The target is a DUF3887 domain-containing protein from Marseilla massiliensis, possibly just one domain of it: MKIRHILLSSAMLLLASCGQQHKAESVVEDFMENNLKDASALQIVEYSDIDSTRYLNDSIINKLRNTAKNSSMYAGRTEFAQRNKDEKLIIIRVRYKINGQDFHDTFYLNKEMTGVIALKNN

The starting design is an 87-residue minibinder: QPLEFQNQKPVDDIQIQIMQIVDKAAKEGRTALTPEERAEMARLLGLAPDNEEKQRQAFDNMLEVTRKEGGAGAPTQAEVEAARAAQ

A model of the two together, with the target as the first chain:
């Protein structure tokens, strides 16, 4: 009776999942292109699948932000998105190269995937 | 590409929890972890996967940062291995 509806609903769920993945990747790519000092030398190699976490609090977010802004890699004017209280953050990891050197960062995004809340260089 | 890159959320969450322990001590003006904090940090470090050289190196780096931030109270490698064996 509803086999076509089940297959179409499943396909729409898969497309929605790909859309969220792509949205997260775009947010990270835009952040890196806008805020890395050597953005013109950036080569993104791979993204992880998105996931979520509840472990970040405001104090740790501020620590991660300060570490990133004090690194030699990001501009001092790097701006992070405002976080929504009590909301889980989206995790996505990126493998990338700057002038041939390999790096792996973890990015934490707001649930709406409109901006980067914090990042951790690994 | 390594499978660990795609499945590193547990490692990231462990690292964040370790940072919370160190951050709490620092905000309380302490240069050392309490015995309870030291034991919990050893437990968390013992949960980390010990399967890929780069992942092990990342946790060794975190342990070194913990020693610098937590002073003399940070767990030793032997304490971490004992906690791992007790899992």
């Amino acid at each position: 009776m509803k086999i076509r509806h089940i297959l179409l609903s499943s396909a729409m769920l898969l497309l929605a999942s790909c859309g969220q993945q792509h949205k997260a990747e775009s947010v990270v790519e835009d952040f890196m292109e806008n805020n890395l000092k050597d953005a013109s030398a950036l080569q993104i190699v791979e993204y992880s699948d998105i996931d979520s976490t509840r472990y970040l609090n405001d104090s740790i977010i501020n620590k991660l932000r300060n570490t990133a802004k004090n690194s030699s890699m990001y501009a001092g004017r790097t701006e992070f998105a405002q976080r929504n209280k009590d909301e889980k953050l989206i995790i996505i990891r990126v493998r990338y190269k700057i002038n041939g050197q390999d790096f792996h960062d973890t990015f934490y995004l707001n649930k709406e995937m409109t901006g980067v809340i914090a990042l951790k260089n690994n | 590409q390594p499978l660990e890159f795609q499945n590193q959320k547990p490692v990231d969450d462990i690292q964040i929890q370790i940072m919370q322990i160190v951050d709490k001590a620092a905000k309380e003006g302490r240069t050392a972890l309490t015995p309870e904090e030291r034991a919990e940090m050893a437990r968390l470090l013992g949960l980390a996967p010990d399967n890929e050289e780069k992942q092990r190196q990342a946790f060794d780096n975190m342990l070194e940062v913990t020693r610098k931030e937590g002073g003399a109270g940070a767990p030793t490698q032997a304490e971490v291995e004992a906690a791992r064996a007790a899992q």

The binder's first helix lies across target strands bearing Glu46, Asp51, Arg93, Thr106 and Lys120, then passes the loop around Tyr55 to reach the helix bearing Ser59 and Ile60. Every structure here, and every verdict on whether a mutation strengthens or weakens binding, comes from computation rather than measurement. Each step is compared with the parent, meaning the best design up to that point.

## Step 1: K27D

K27D is predicted to destabilize the complex severely. The binder's Lys27, in helix 1, only grazes the target's Ser59, yet with aspartate the binder cannot be placed reliably. So light a contact hardly explains this, though the charge reversal may matter.

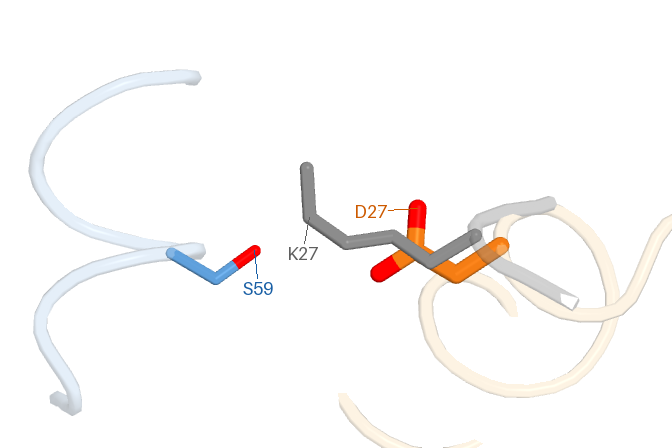
K27D beside the target's Ser59, with the old side chain in gray, the new one in orange and target residues in blue. Dashes in these pictures mark polar contacts in a single prediction; the text goes by what most predictions agree on, which may be fewer bonds.

## Step 2: P2S

P2S gives a predicted gain and enters the parent. Pro2, in the binder's N-terminal loop, has no lasting contact with the target, whereas serine brushes the target's Glu46 and Arg95. A small hydroxyl side chain and a freer backbone plausibly suit this charged patch.

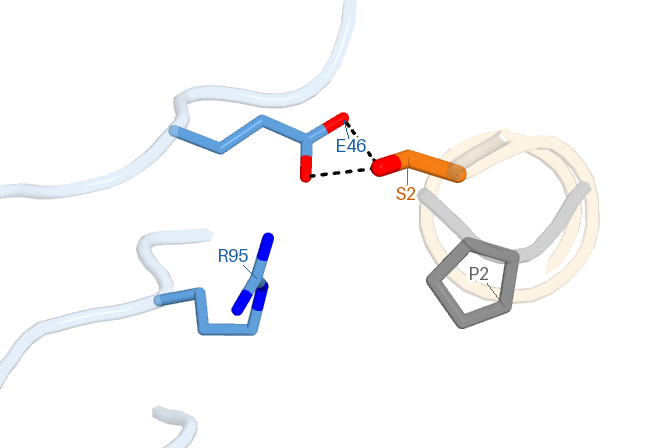
P2S with the target's Glu46 and Arg95.

## Step 3: F5L and D23S

Together, F5L and D23S bring a large predicted loss. The binder's Phe5 rests against the target's Glu46, Tyr47, Ser48, Arg93, Val94, Arg95 and His104, and its backbone hydrogen-bonds to Arg93. Leucine gives up that bond along with Val94, Arg95 and His104.

Farther along helix 1, Asp23 hydrogen-bonds to the target's Ser59, touches Ile60 and forms a salt bridge with Lys63, while serine merely skims Ser59. Losing either the broad ring or the charge could be responsible.

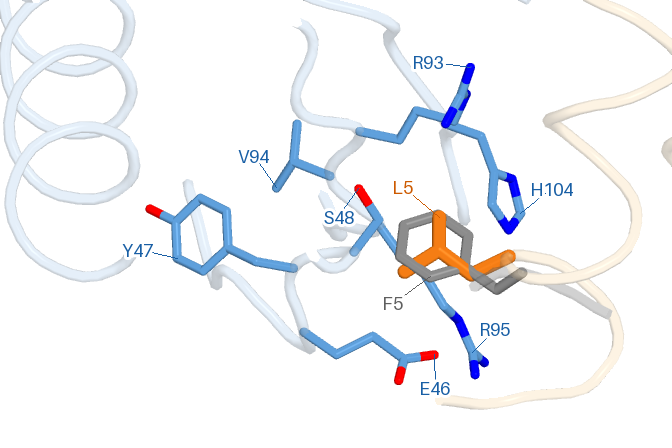
F5L among the target's Glu46, Tyr47, Ser48, Arg93, Val94, Arg95 and His104.

## Step 4: Q15T

Q15T is predicted to be highly damaging. Gln15, in binder helix 1, hydrogen-bonds to the target's Lys120, and threonine makes no consistent contact. It is probably too short to reach, and its branching near the backbone is also less suited to a helix.

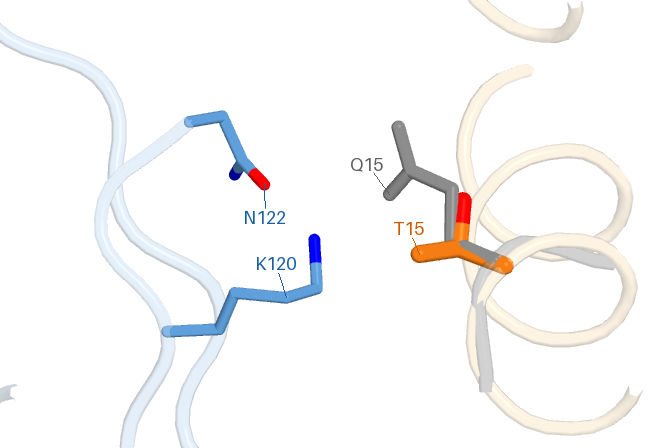
Q15T near the target's Lys120 and Asn122.

## Step 5: K9V

With K9V, the predicted loss is large. Lys9, in binder helix 1, lies against the target's Asp51 and Ile91 and hydrogen-bonds to the backbone of Ser52. Valine touches Arg93 instead, and the binder's Asp12 loses contact with Ile91. The site seems to favor a long side chain that brings a positive charge toward Asp51.

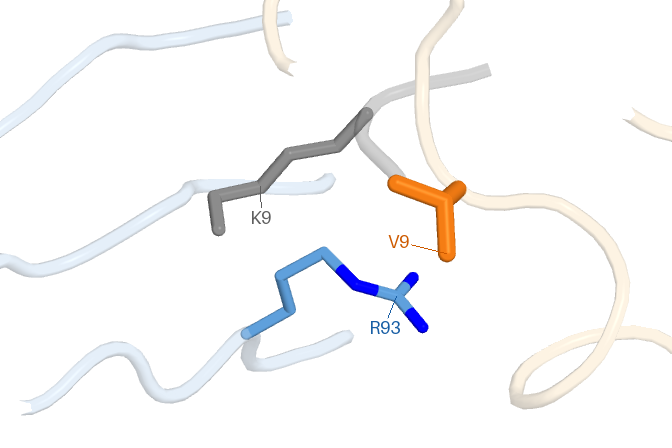
K9V and the target's Arg93, with the old binder overlaid on the new pose.

## Step 6: Q6M and D13E

Q6M with D13E is predicted to destabilize the complex greatly. In binder helix 1, Gln6 hydrogen-bonds to the backbone of the target's Tyr47 and Asp49, while Asp13 hydrogen-bonds to Thr53 and leans on Tyr55. The variant has no trustworthy binding pose. Methionine lacks glutamine's amide and glutamate holds its charge farther out, but their effects cannot be separated.

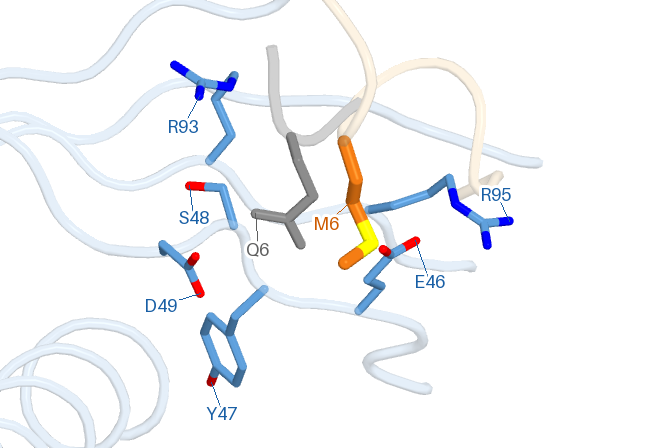
Q6M overlaid on the earlier pose, near the target's Glu46, Tyr47, Ser48, Asp49, Arg93 and Arg95.

## Step 7: K27D

K27D, now in the parent carrying Ser2, again produces a large predicted loss. Here the binder's Lys27 hydrogen-bonds to the target's Ser59, and aspartate once more leaves the binder's placement uncertain. The repeat suggests that a short acid suits this spot poorly, perhaps partly because the binder's own Asp23 is one helical turn away.

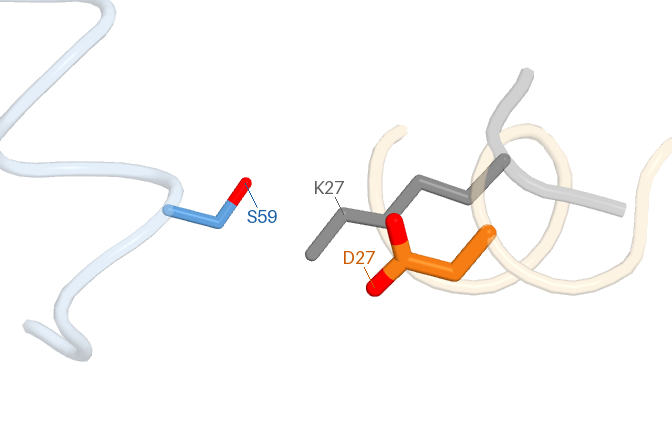
K27D next to the target's Ser59.

## Step 8: E64R

E64R is predicted to be advantageous and is carried forward. Neither glutamate nor arginine at this position in binder helix 3 keeps in touch with the target. Elsewhere, the binder's Gly71 gains a backbone hydrogen bond to the target's Lys63, and its Gln77 meets Asn122. The benefit looks indirect, possibly through charge or the way the binder sits.

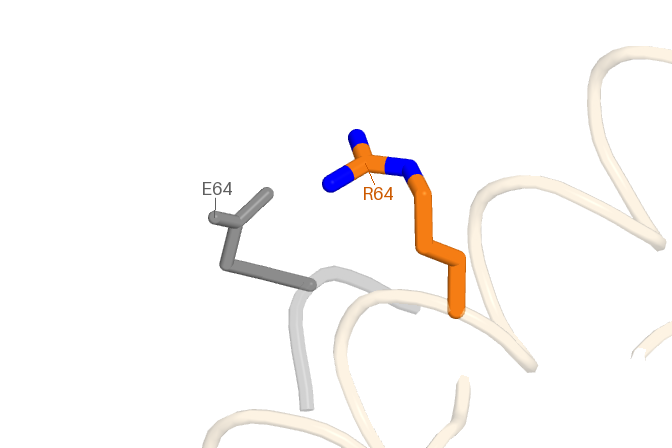
E64R, with the old binder overlaid on the new pose and no target residue close enough to show.

## Step 9: S2T and D12L

Combining S2T and D12L is predicted to be very damaging. The binder's Ser2 now hydrogen-bonds to the target's Glu46. Asp12, in helix 1, forms salt bridges with the target's Arg93 and Lys120 and a hydrogen bond with Thr106. No dependable pose emerges for the variant. Threonine retains a hydroxyl, whereas leucine can make none of Asp12's polar bonds, so D12L is the likelier cause, though it is not tested alone.

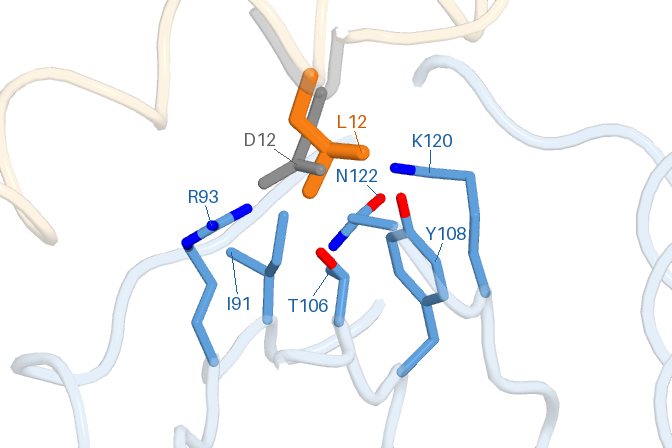
D12L overlaid on the earlier pose, among the target's Ile91, Arg93, Thr106, Tyr108, Lys120 and Asn122.

## Step 10: K68E

K68E is predicted to destabilize the complex. This position in binder helix 3 has no regular target contact before or after. The binder's Ile16 picks up the target's Lys120, but the Gly71 and Gln77 contacts from step 8 disappear, which suggests that charge on helix 3 influences the fit indirectly.

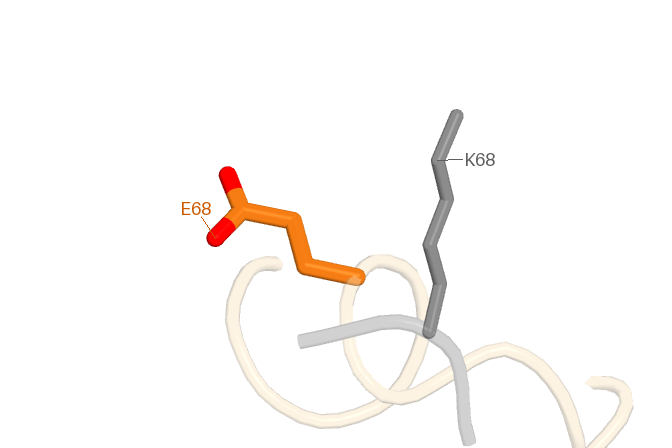
K68E, with the old binder overlaid on the new pose and no target residue in range.

## Step 11: Q17N

Q17N leads to a large predicted loss. Gln17, in binder helix 1, lies against the target's Tyr55, which the shorter asparagine scarcely reaches. The binder's Gln8 also loses the target's Arg93, and its Lys9 loses Ser52 and Ile91, so the disturbance appears to spread along the helix.

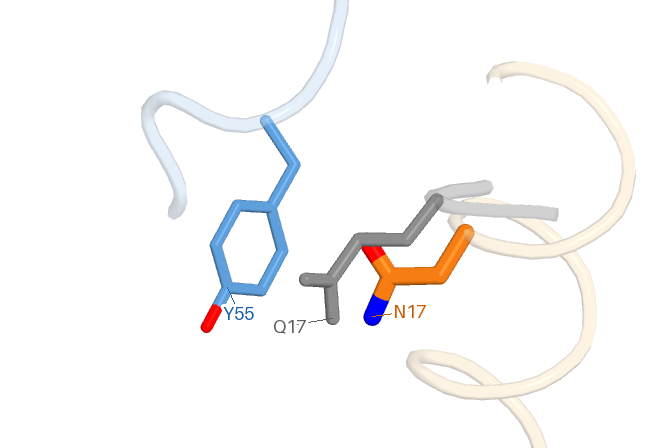
Q17N beside the target's Tyr55.

## Step 12: Q17R

Q17R is predicted to be strongly damaging too. Arginine preserves the contact with the target's Tyr55, but the binder's Asp13 loses its hydrogen bond to Thr53, and its Gly71 loses the one to Lys63. Touching Tyr55 is apparently not enough. Glutamine's particular combination of length and neutrality may be what fits.

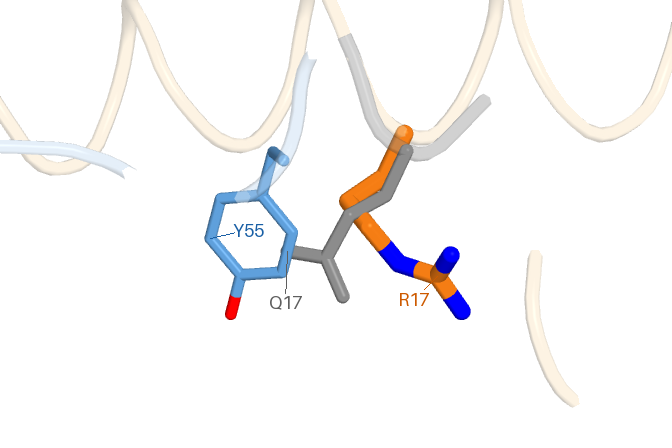
Q17R beside the target's Tyr55.

## Step 13: Q55R and N61F

Q55R and N61F together are predicted to stabilize the complex, and both join the parent. In binder helix 3, position 55 stays clear of the target, while Phe61 lightly touches the target's Lys120, which Asn61 does not. An aromatic ring can lie along a lysine's hydrocarbon stem, but neither mutation can be credited alone.

The binder's Gln1, Glu4 and Gln8 gain contacts with the target's Asp49, His104 and Asn122, respectively. Its Gln6 lets go of the stretch from Tyr47 to Asp49, so those contacts seem replaceable.

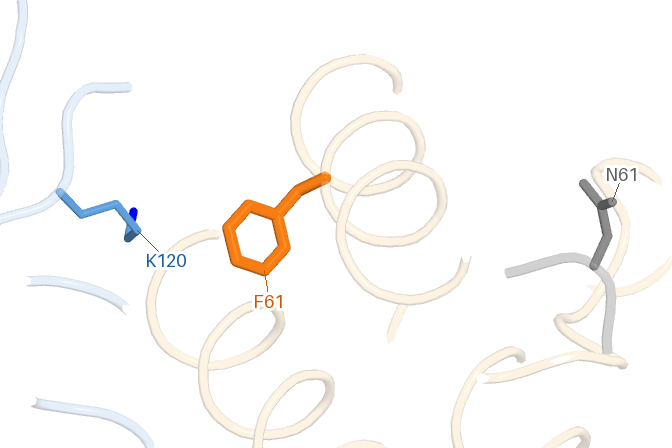
N61F and the target's Lys120, with the old binder overlaid on the new pose.

## Step 14: N51D

The result of N51D is a predicted loss. Neither residue at this binder loop position engages the target, and the binder's Phe61 actually settles more firmly against the target's Lys120. The contacts leave the loss unexplained.

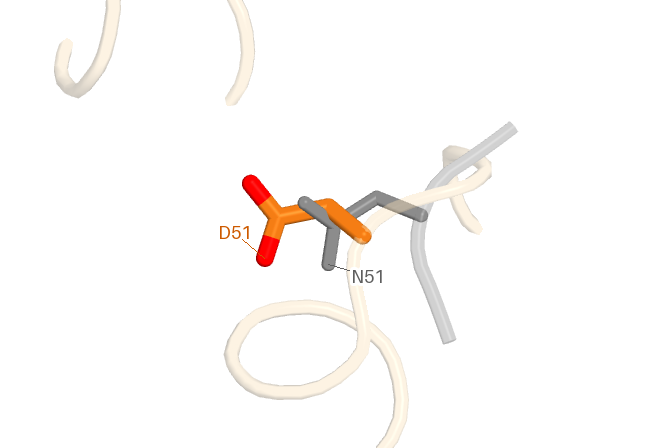
N51D, with no target residue near enough to draw.

## Step 15: E69D

E69D yields a predicted gain and is kept. Glu69, in binder helix 3, forms a salt bridge with the target's Lys63. Aspartate stays against Lys63 without that bridge, and the binder's Asp23 also loses its bridge to it. Meanwhile, the binder's Gln57 and Phe61 rest against the target's Asn122 and Lys120. The shorter side chain may let helix 3 seat better, outweighing the lost ion pairs.

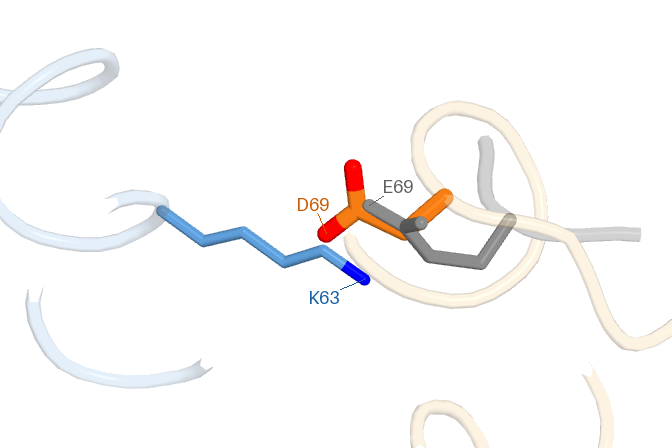
E69D next to the target's Lys63.

## Step 16: D23E

D23E is predicted to destabilize the complex sharply. Both aspartate and glutamate at this helix 1 position hydrogen-bond to the target's Asn57 and Ser59, although the binder's Asp69 loses touch with Lys63. The contacts hardly account for so large a drop, but the extra methylene may strain the fit.

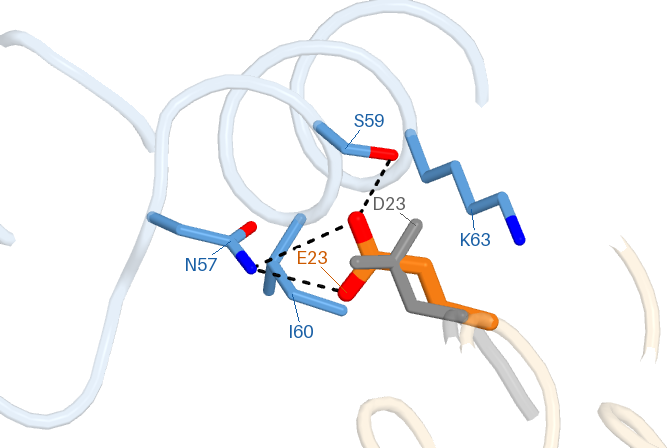
D23E among the target's Asn57, Ser59, Ile60 and Lys63.

## Step 17: K9Y

K9Y incurs a large predicted loss. In this parent, the binder's Lys9 forms a salt bridge with the target's Asp51, while tyrosine finds no stable partner. The binder's Gln8 and Asp69 also lose the target's Asn122 and Lys63. Since small valine and bulky tyrosine both fare badly, lysine's charge and flexibility probably matter more than size.

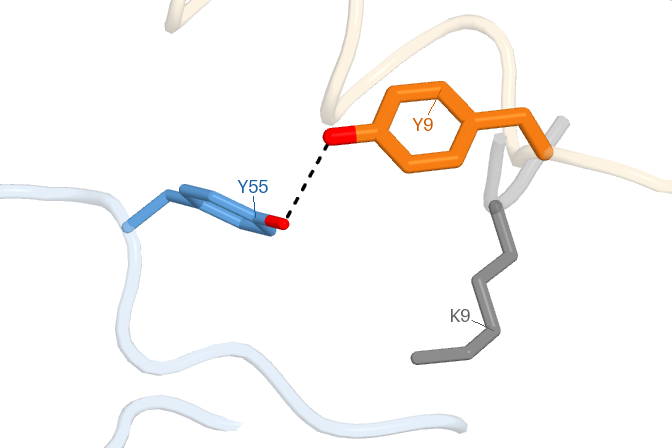
K9Y near the target's Tyr55, with the old binder overlaid on the new pose.

## The final design

The best design overall comes from step 15 and carries P2S, Q55R, N61F, E64R and E69D: QSLEFQNQKPVDDIQIQIMQIVDKAAKEGRTALTPEERAEMARLLGLAPDNEEKRRQAFDFMLRVTRKDGGAGAPTQAEVEAARAAQ

Its interface is modelled with confidence, and it is predicted to be a large gain over the start.

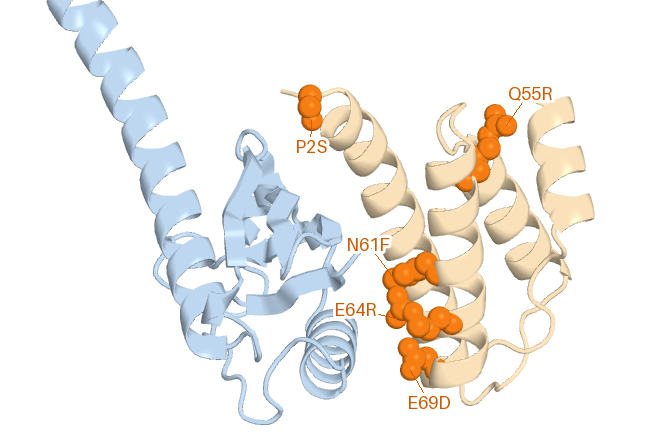
The final complex, with the target in pale blue, the binder in pale orange and the changed side chains as orange spheres.

## What this target wants

The predictions favor keeping the polar pattern of binder helix 1: Lys9 facing the target's Asp51, Gln15 reaching Lys120, Gln17 near Tyr55, and a short acid at position 23 for Asn57 and Ser59. They also support an aromatic ring at position 5 over the target's strands and an acid at position 12 between Arg93 and Lys120, though both were changed only in paired mutations. The binder's Ile16, Met19 and Gln20, never varied, cover the target's Tyr55, Leu56, Ile60 and Leu64 in the model.

The predicted gains lie outside that helix: serine at binder position 2, arginine at 64, aspartate at 69, and Arg55 together with Phe61. The predictions argue against new acids at binder positions 27, 51 and 68, and against replacing Lys9 with an uncharged residue. Even modest length changes at 17 and 23 are predicted to be costly.